# Substitutions in a minibinder against a YdhG-like domain-containing protein

The target is a YdhG-like domain-containing protein from Pseudomonadota.

Target sequence: MAEPKTKPTSQSLADFLAGQPDARRRDCEAIDAMMREASGEPAVMWGAIVGYGRYLAPRADGSAYEWPMIGFSPRKQALVLYLMADFEQQAALLSKVGKHTTSKACLYIKRLSDVDAGVLRQMIERSVAAMEPRRIR

Starting minibinder sequence: SSERVREIRREAREQAAAILRRNGGKHARAIDRKYEAFLRSVSPFVSEDDEPDLPWAFARLVAELEAL

Co-folded model of the target and the binder:
């Protein structure tokens, strides 16, 4: 059963990444650096999601829950980046970022070397900026 | 899993309905479009490996609905 209030845990990013193959771990470390730089926040584990920052998301019943502003997750088939920016408004950056697929909130890449790091950093920065008004603090 | 997908789809329907009621029925077409786009975006989340993405997709839907 899905837990509707996924919460941060005390697991460190280093411990989470220790089980990843070396190339995947290095990609994750580079993504972590970009997200820390863009958000000004440390990495916090939310289950299998590495999250940065927090905002208060409403529920239909009037209650609310905390959720990360941006994040990523190393998965079997992809590195998943959780960006809150409207991908339609970022179309120019998406056309330049390199090999990827998208869904509504997720950018899927195979390897960091498949994408332009500068373009990816800009996409991360825009996602933080878009969520900034909702950041808890 | 399919149970988690069903649960998130139900929560999304409840959220869309709540936003519609709060707005006095305004924006119904926009709400329907965002809800349907969400349903399309979560249909690939059928494996256990994809389950971490489901809460994120839902959080995005909520943010979009709240912006209306």
């Amino acid at each position: 059963m899905a837990e509707p209030k996924t919460k941060p845990t005390s697991q460190s990013l280093a411990d989470f990444l220790a089980g990843q193959p070396d190339a995947r771990r290095r990609d994750c470390e580079a993504i972590d650096a970009m997200m820390r730089e863009a958000s000004g926040e440390p990495a916090v584990m939310w289950g299998a999601i590495v999250g940065y920052g927090r905002y208060l998301a409403p529920r239909a019943d009037g209650s609310a829950y905390e959720w990360p502003m941006i994040g990523f997750s190393p998965r079997k088939q992809a590195l998943v980046l959780y960006l809150m920016a409207d991908f339609e408004q970022q179309a120019a950056l998406l056309s330049k970022v390199g090999k990827h697929t998208t869904s509504k909130a997720c950018l899927y890449i195979k390897r960091l070397s498949d994408v332009d790091a500068g373009v990816l950093r800009q996409m991360i920065e825009r996602s933080v900026a878009a969520m900034e008004p909702r950041r808890i603090r | 899993s399919s149970e988690r997908v069903r649960e998130i789809r139900r929560e999304a329907r409840e959220q869309a309905a709540a936003i519609l009621r709060r707005n006095g029925g305004k924006h119904a077409r926009a709400i329907d479009r965002k809800y349907e786009a969400f349903l399309r975006s979560v249909s690939p989340f059928v494996s256990e490996d994809d389950e971490p993405d489901l809460p994120w997709a839902f959080a995005r839907l909520v943010a979009e609905l709240e912006a209306l």

All structures and effects on binding described here are computational predictions, not measurements.

## 1. A63P

A63P, in helix 3 of the binder, is predicted to destabilize the complex relative to the starting design, which remains the baseline. Ala63 only grazes target Arg134, and the proline design cannot be placed reliably on the target. Proline lacks a backbone amide hydrogen and may distort this helix, which supplies most of the interface.

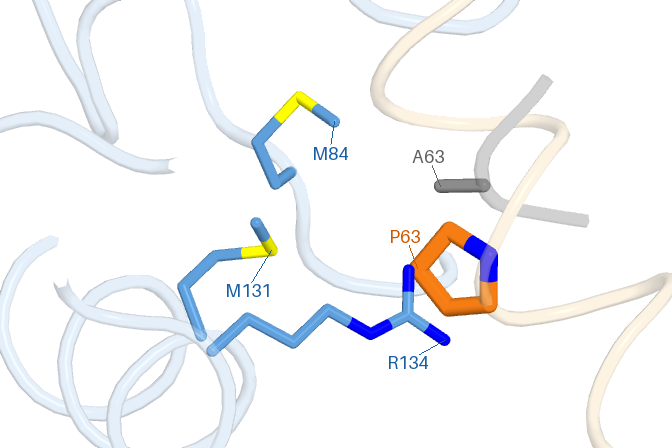
A63P overlaid on the earlier pose near target Met84, Met131 and Arg134, with the old side chain in gray, the new one in orange and target residues in blue. Only one of the repeated predictions is pictured each time, with dashes for its possible hydrogen bonds; the discussion ignores those that don't recur across predictions.

## 2. D49Q

With D49Q in helix 3, the design is predicted to bind more weakly and is set aside. The backbone of Asp49 hydrogen-bonds to target Arg75, whereas the glutamine design has no dependable binding mode. Glutamine could form the same backbone bond, so the cost may lie in losing a negative charge near the arginine.

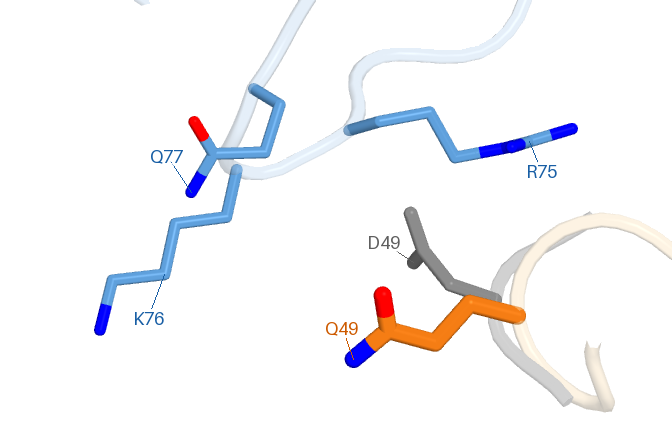
D49Q with target Arg75, Lys76 and Gln77.

## 3. E66Q

E66Q, in helix 3, leaves predicted binding essentially unchanged. Both side chains rest against target Pro58, and Gln66 adds a hydrogen bond to target Arg134. Binder Asp50 and Asp53 also gain contacts with target Lys104. These additions bring no evident net benefit, and Glu66 is retained.

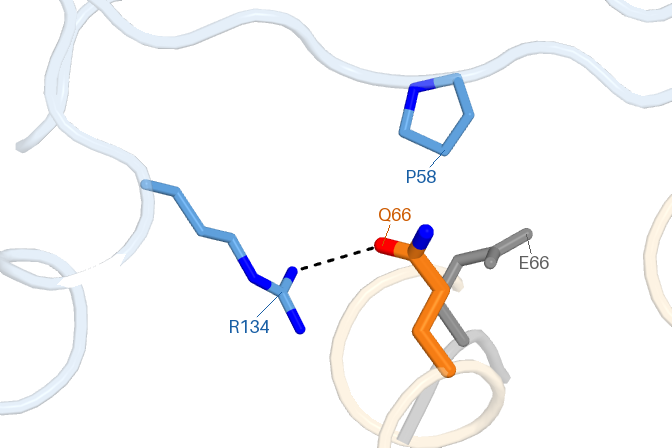
E66Q with target Pro58 and Arg134.

## 4. P55K

P55K, in helix 3, is predicted to stabilize the complex, and this design becomes the baseline. Pro55 lies against target Trp67. Lys55 preserves that contact and also reaches Thr6 in a target loop, forming a hydrogen bond. Lysine plausibly suits the site because its methylene groups can cover the aromatic ring while its amine finds a polar partner. Removing a proline may also help the helix.

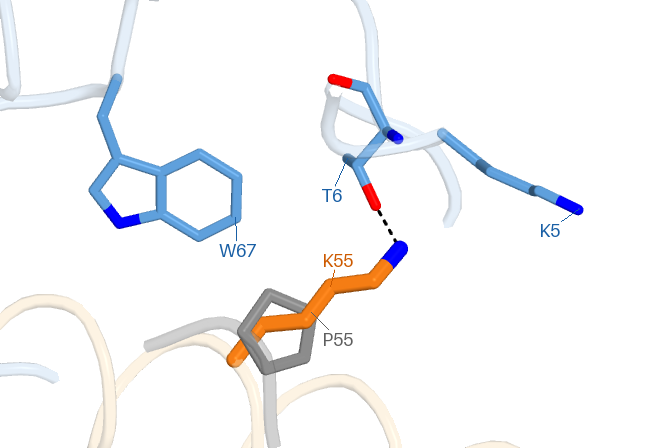
P55K with target Lys5, Thr6 and Trp67.

## 5. D49Q/D53W

The helix 3 pair D49Q/D53W gives a design predicted to bind far more weakly, so the baseline stands. Both aspartates engage target Arg75, Asp49 through its backbone and Asp53 through a salt bridge. Asp53 also hydrogen-bonds to target Tyr82 and Tyr108. No reliable arrangement emerges for the new complex. A bulky, neutral tryptophan seems ill suited to this polar site, although D49Q is already unfavorable alone.

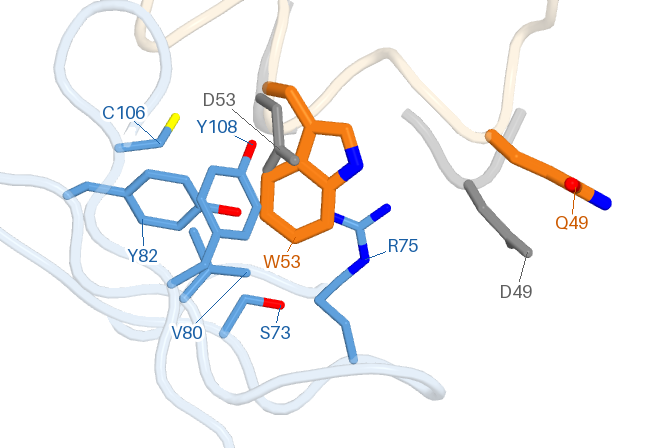
D49Q/D53W overlaid on the earlier pose, with target Arg75, Tyr82, Cys106 and Tyr108.

## 6. K55T/A57Y

K55T/A57Y, also in helix 3, is predicted to destabilize the complex and is not kept. In the baseline, Lys55 contacts target Thr6 and Trp67, and Ala57 sits against target Lys104. The placement of the new design is uncertain. Threonine may be too short to reach Thr6, or tyrosine too large for the space beside Lys104, but the two effects cannot be separated.

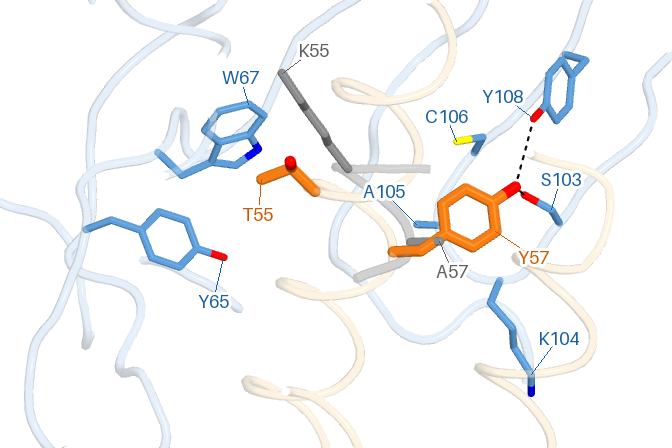
K55T/A57Y with target Tyr65, Trp67, Lys104 and Tyr108.

## 7. R60K

With R60K in helix 3, the design is predicted to bind far more tightly and becomes the baseline. Arg60 hydrogen-bonds to the backbone of target Met84. Lys60 instead bonds to the backbones of target Leu83, Ala85 and Lys104, while staying in contact with Met84, Lys104 and Ala105. The backbone of binder Ala63 also gains a hydrogen bond to target Arg134. The compact ammonium group probably fits among the carbonyls of the two target loops better than the broad, flat guanidinium group does.

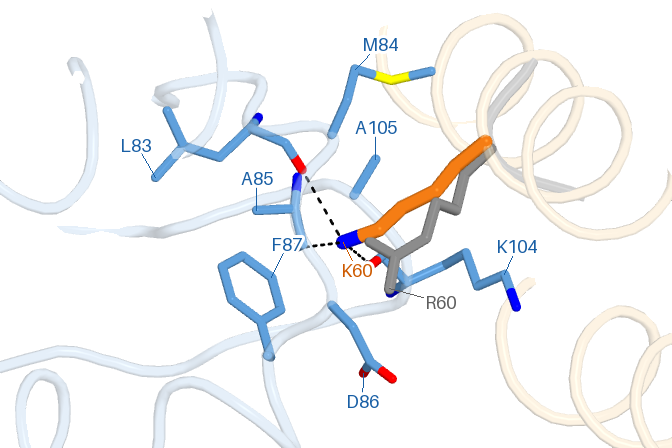
R60K with target Leu83, Met84, Ala85, Asp86, Lys104 and Ala105.

## 8. D49S

D49S, in helix 3, is predicted to destabilize the complex, so Asp49 stays. The binder adopts a different pose, in which Ser49 lacks the backbone hydrogen bond to target Arg75 and only brushes target Arg134. Both a longer and a shorter neutral residue are unfavorable here, suggesting that aspartate helps to orient the binder, perhaps through its charge.

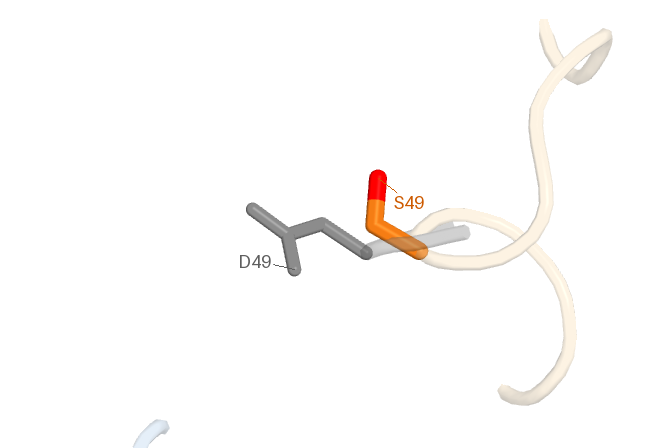
D49S, with the previous binder superimposed on the new pose.

## 9. R4E

R4E, in helix 1, has no appreciable effect on predicted binding and is not adopted. Arg4 forms a salt bridge with target Glu3, whereas Glu4 makes no persistent contact with the target. Tolerance of a charge reversal suggests that this bridge to the target's N-terminus contributes little.

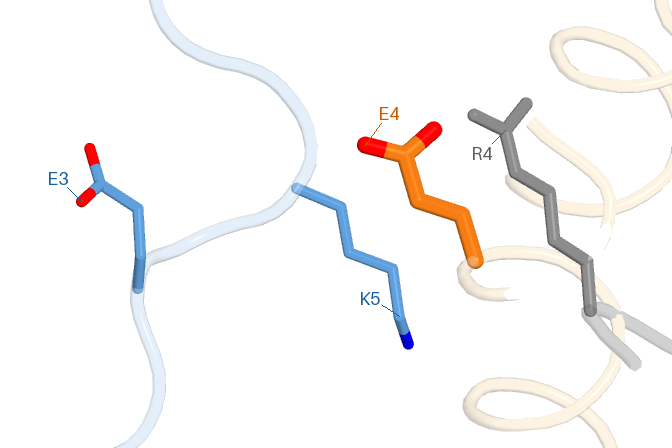
R4E with target Glu3 and Lys5.

## 10. R4N

The R4N design is predicted to bind about as tightly as the baseline, which is retained. Asn4 replaces the salt bridge to target Glu3 with a marginal contact, again suggesting that the bridge is dispensable. Binder Lys60 also loses its hydrogen bond to the backbone of target Leu83, at no apparent cost.

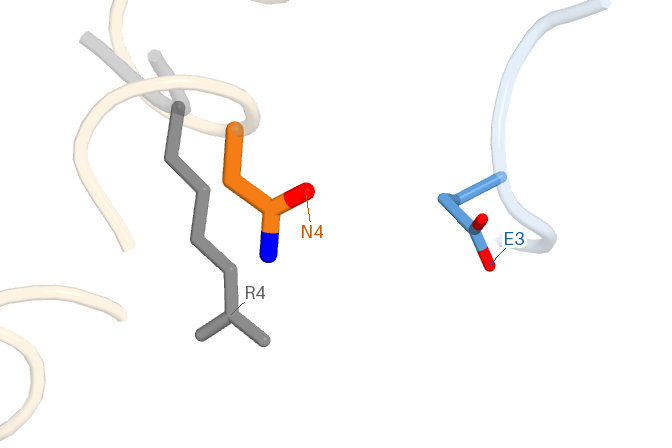
R4N with target Glu3.

## 11. K55W

K55W, in helix 3, is predicted to destabilize the complex greatly, and Lys55 is kept. Trp55 contacts target Glu3, Pro4, Tyr65 and Trp67 but lacks the hydrogen bond to Thr6. Elsewhere, binder Asp49 and Asp50 lose their interactions with target Arg75, and helix 1 exchanges some contacts for others. The large indole may shift the binder, gaining local packing at the expense of polar contacts.

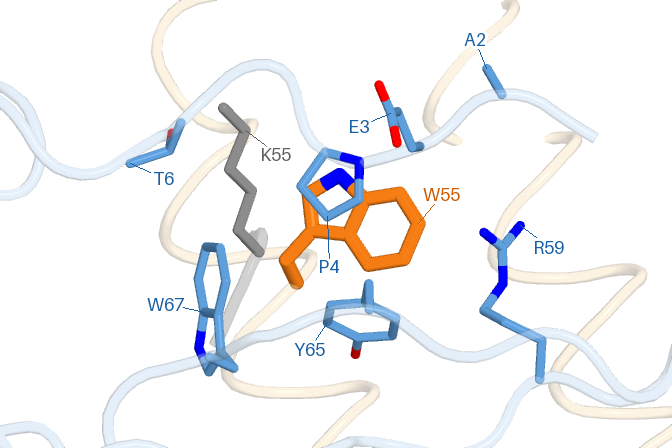
K55W with target Glu3, Pro4, Thr6, Tyr65 and Trp67.

## 12. D53P/A63I/E66Q

With D53P/A63I/E66Q in helix 3, the design is predicted to bind much more weakly and is discarded. Pro53 still touches target Tyr82 but loses the salt bridge to Arg75 and the hydrogen bonds to Tyr82 and Tyr108. Ile63 lies against target Met131 and Arg134 without the former backbone hydrogen bond, and Gln66 only skims target Pro58 and Arg134. Binder Gln15 and Ala18 lose contacts with the target segment from Pro58 to Ala60. E66Q alone is neutral in design 3, so the likelier causes are loss of the Asp53 network, added bulk at position 63, or both.

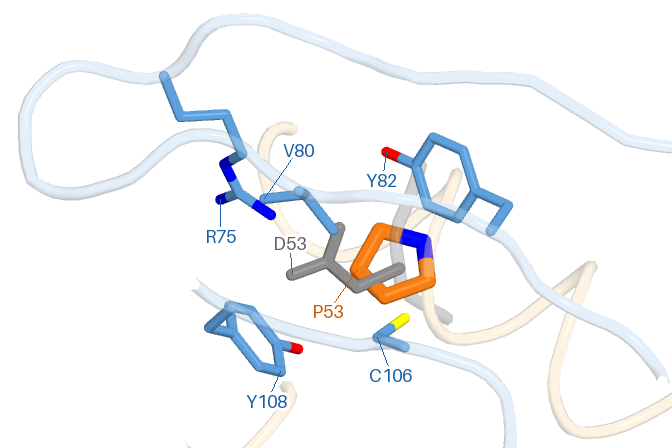
D53P with target Arg75, Val80, Tyr82, Cys106 and Tyr108.

## 13. R4Y/E7P/A63I

R4Y/E7P/A63I, spanning helices 1 and 3, is predicted to destabilize the complex severely and is not carried forward. Tyr4 and Pro7 give up the original residues' contacts with the target's N-terminus. Ile63 trades its backbone hydrogen bond for packing against target Tyr55, Met131 and Arg134. Binder Lys55 loses its bond to target Thr6, and binder Glu64 approaches the similarly charged target Asp86. Position 4 tolerates other substitutions, which points to the helical proline or the branched isoleucine, although neither is tested alone.

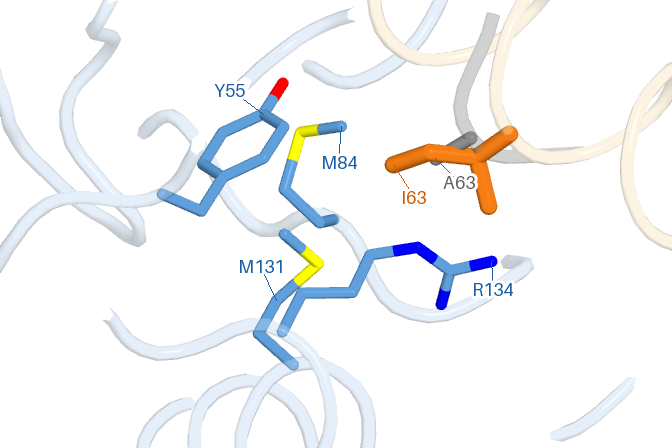
A63I with target Tyr55, Met84, Met131 and Arg134.

## 14. A57H/E64M

The design carrying A57H/E64M in helix 3 is predicted to bind far more weakly, leaving the baseline in place. Both original residues engage target Lys104, Ala57 by packing and Glu64 through a salt bridge. The new complex cannot be modelled with confidence. Methionine removes the complementary charge and histidine may crowd the lysine, so either could be responsible.

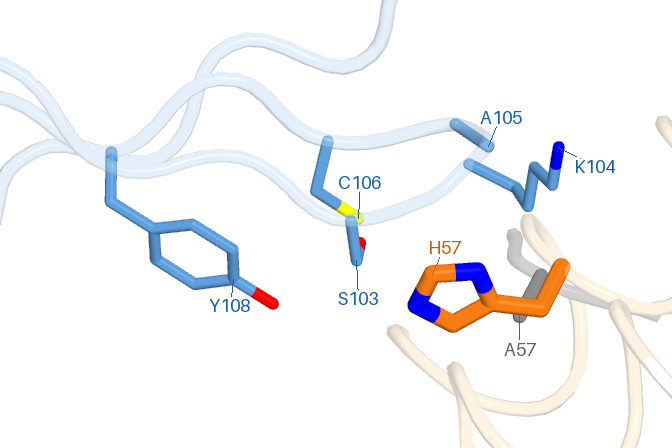
A57H with target Ser103, Lys104, Ala105, Cys106 and Tyr108.

## 15. E7W/E14G

E7W/E14G, in helix 1, is predicted to destabilize the complex and is dropped. Glu7 lightly touches target Met1 and Ala2, whereas Trp7 rests on target Glu3. Position 14 remains at the edge of target Ala60, which gains a backbone hydrogen bond with binder Glu11 and loses contact with binder Ala18. These changes do not clearly explain the result, though glycine's low helix propensity may contribute.

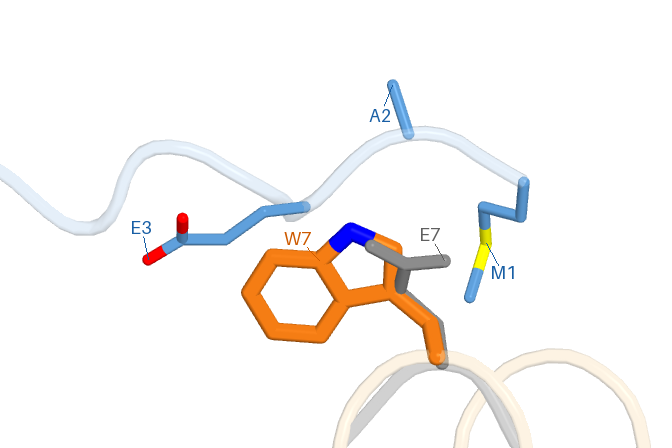
E7W with target Met1, Ala2 and Glu3.

## 16. E14A/P52D

With E14A/P52D, in helices 1 and 3, the design is predicted to bind more tightly and becomes the baseline. As before, position 14 grazes target Ala60 and position 52 sits against target Ile49. Some contacts disappear elsewhere, including the salt bridge from binder Asp50 to target Arg75, so contacts do not account for the gain. Alanine may favor the helix, or Asp52 may suit the positive charge around Arg75.

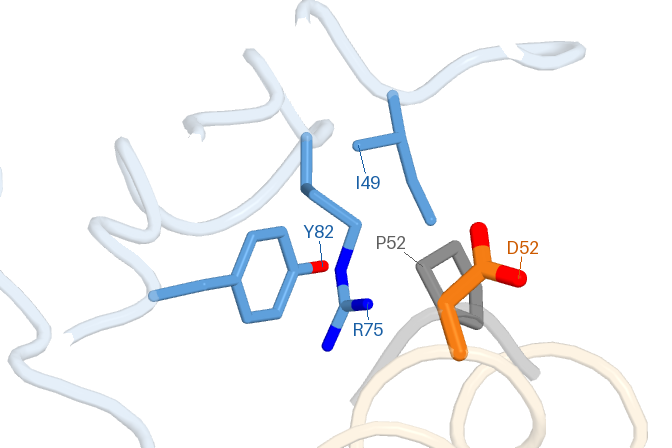
P52D with target Ile49, Arg75 and Tyr82.

## 17. A37D/L54M/F58L

A37D/L54M/F58L, in helices 2 and 3, is predicted to stabilize the complex and is carried forward. Ala37 has no lasting target contact, while Asp37 lies near target Glu88, a nominally repulsive pairing. Position 54 stays out of the interface, and Leu58 loses the faint contact of Phe58 with target Tyr65. Elsewhere, binder Glu11 and Phe38 gain packing against target Arg59 and Lys104, respectively. The benefit may be indirect, through repacking of the binder's helices, and cannot be assigned to one substitution.

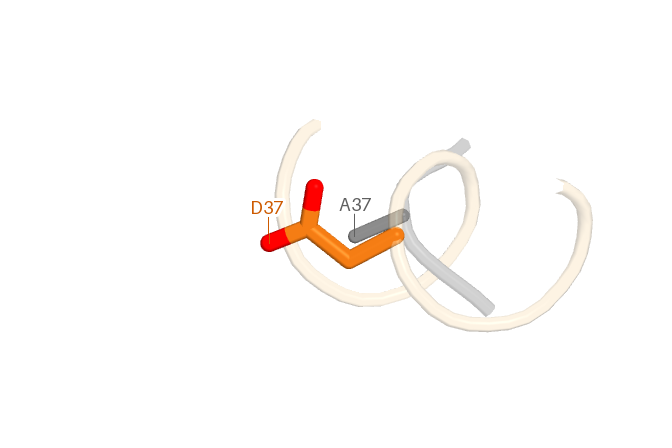
A37D, with no target residue near enough to be shown.

## Final design and target preferences

Design 17 is the best overall and is predicted to bind far more tightly than the starting design. It carries E14A/A37D/P52D/L54M/P55K/F58L/R60K, and its interface is modelled with confidence.

Final sequence: SSERVREIRREARAQAAAILRRNGGKHARAIDRKYEDFLRSVSPFVSEDDEDDMKWALAKLVAELEAL

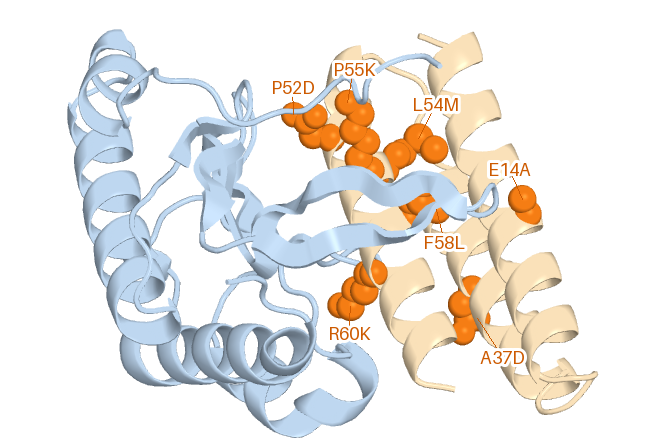
The final complex, with the target in pale blue, the binder in pale orange and side chains that differ from the start as orange spheres.

The predictions favor an interface built on binder helix 3. At its center, Trp56, which is never substituted, lies against target Ile49, Trp67, Pro68, Met69, Ile70, Tyr82 and Met84. From helix 1, Glu11 and Gln15 add contacts along target Pro58 to Ala60.

The clearest preferences are for lysine at position 60, bonding to the backbones of two target loops, and lysine at position 55, spanning target Trp67 and Thr6. Aspartate is favored at position 49, beside target Arg75. Designs with several substitutions suggest, less directly, keeping Asp53 for target Arg75, Tyr82 and Tyr108, Glu64 for target Lys104, and small side chains at positions 57 and 63.

The predictions argue against glutamine or serine at position 49, tryptophan at 55 and proline at 63. More tentatively, they disfavor new prolines or glycines elsewhere in the helices, and bulky side chains that add packing while displacing polar contacts.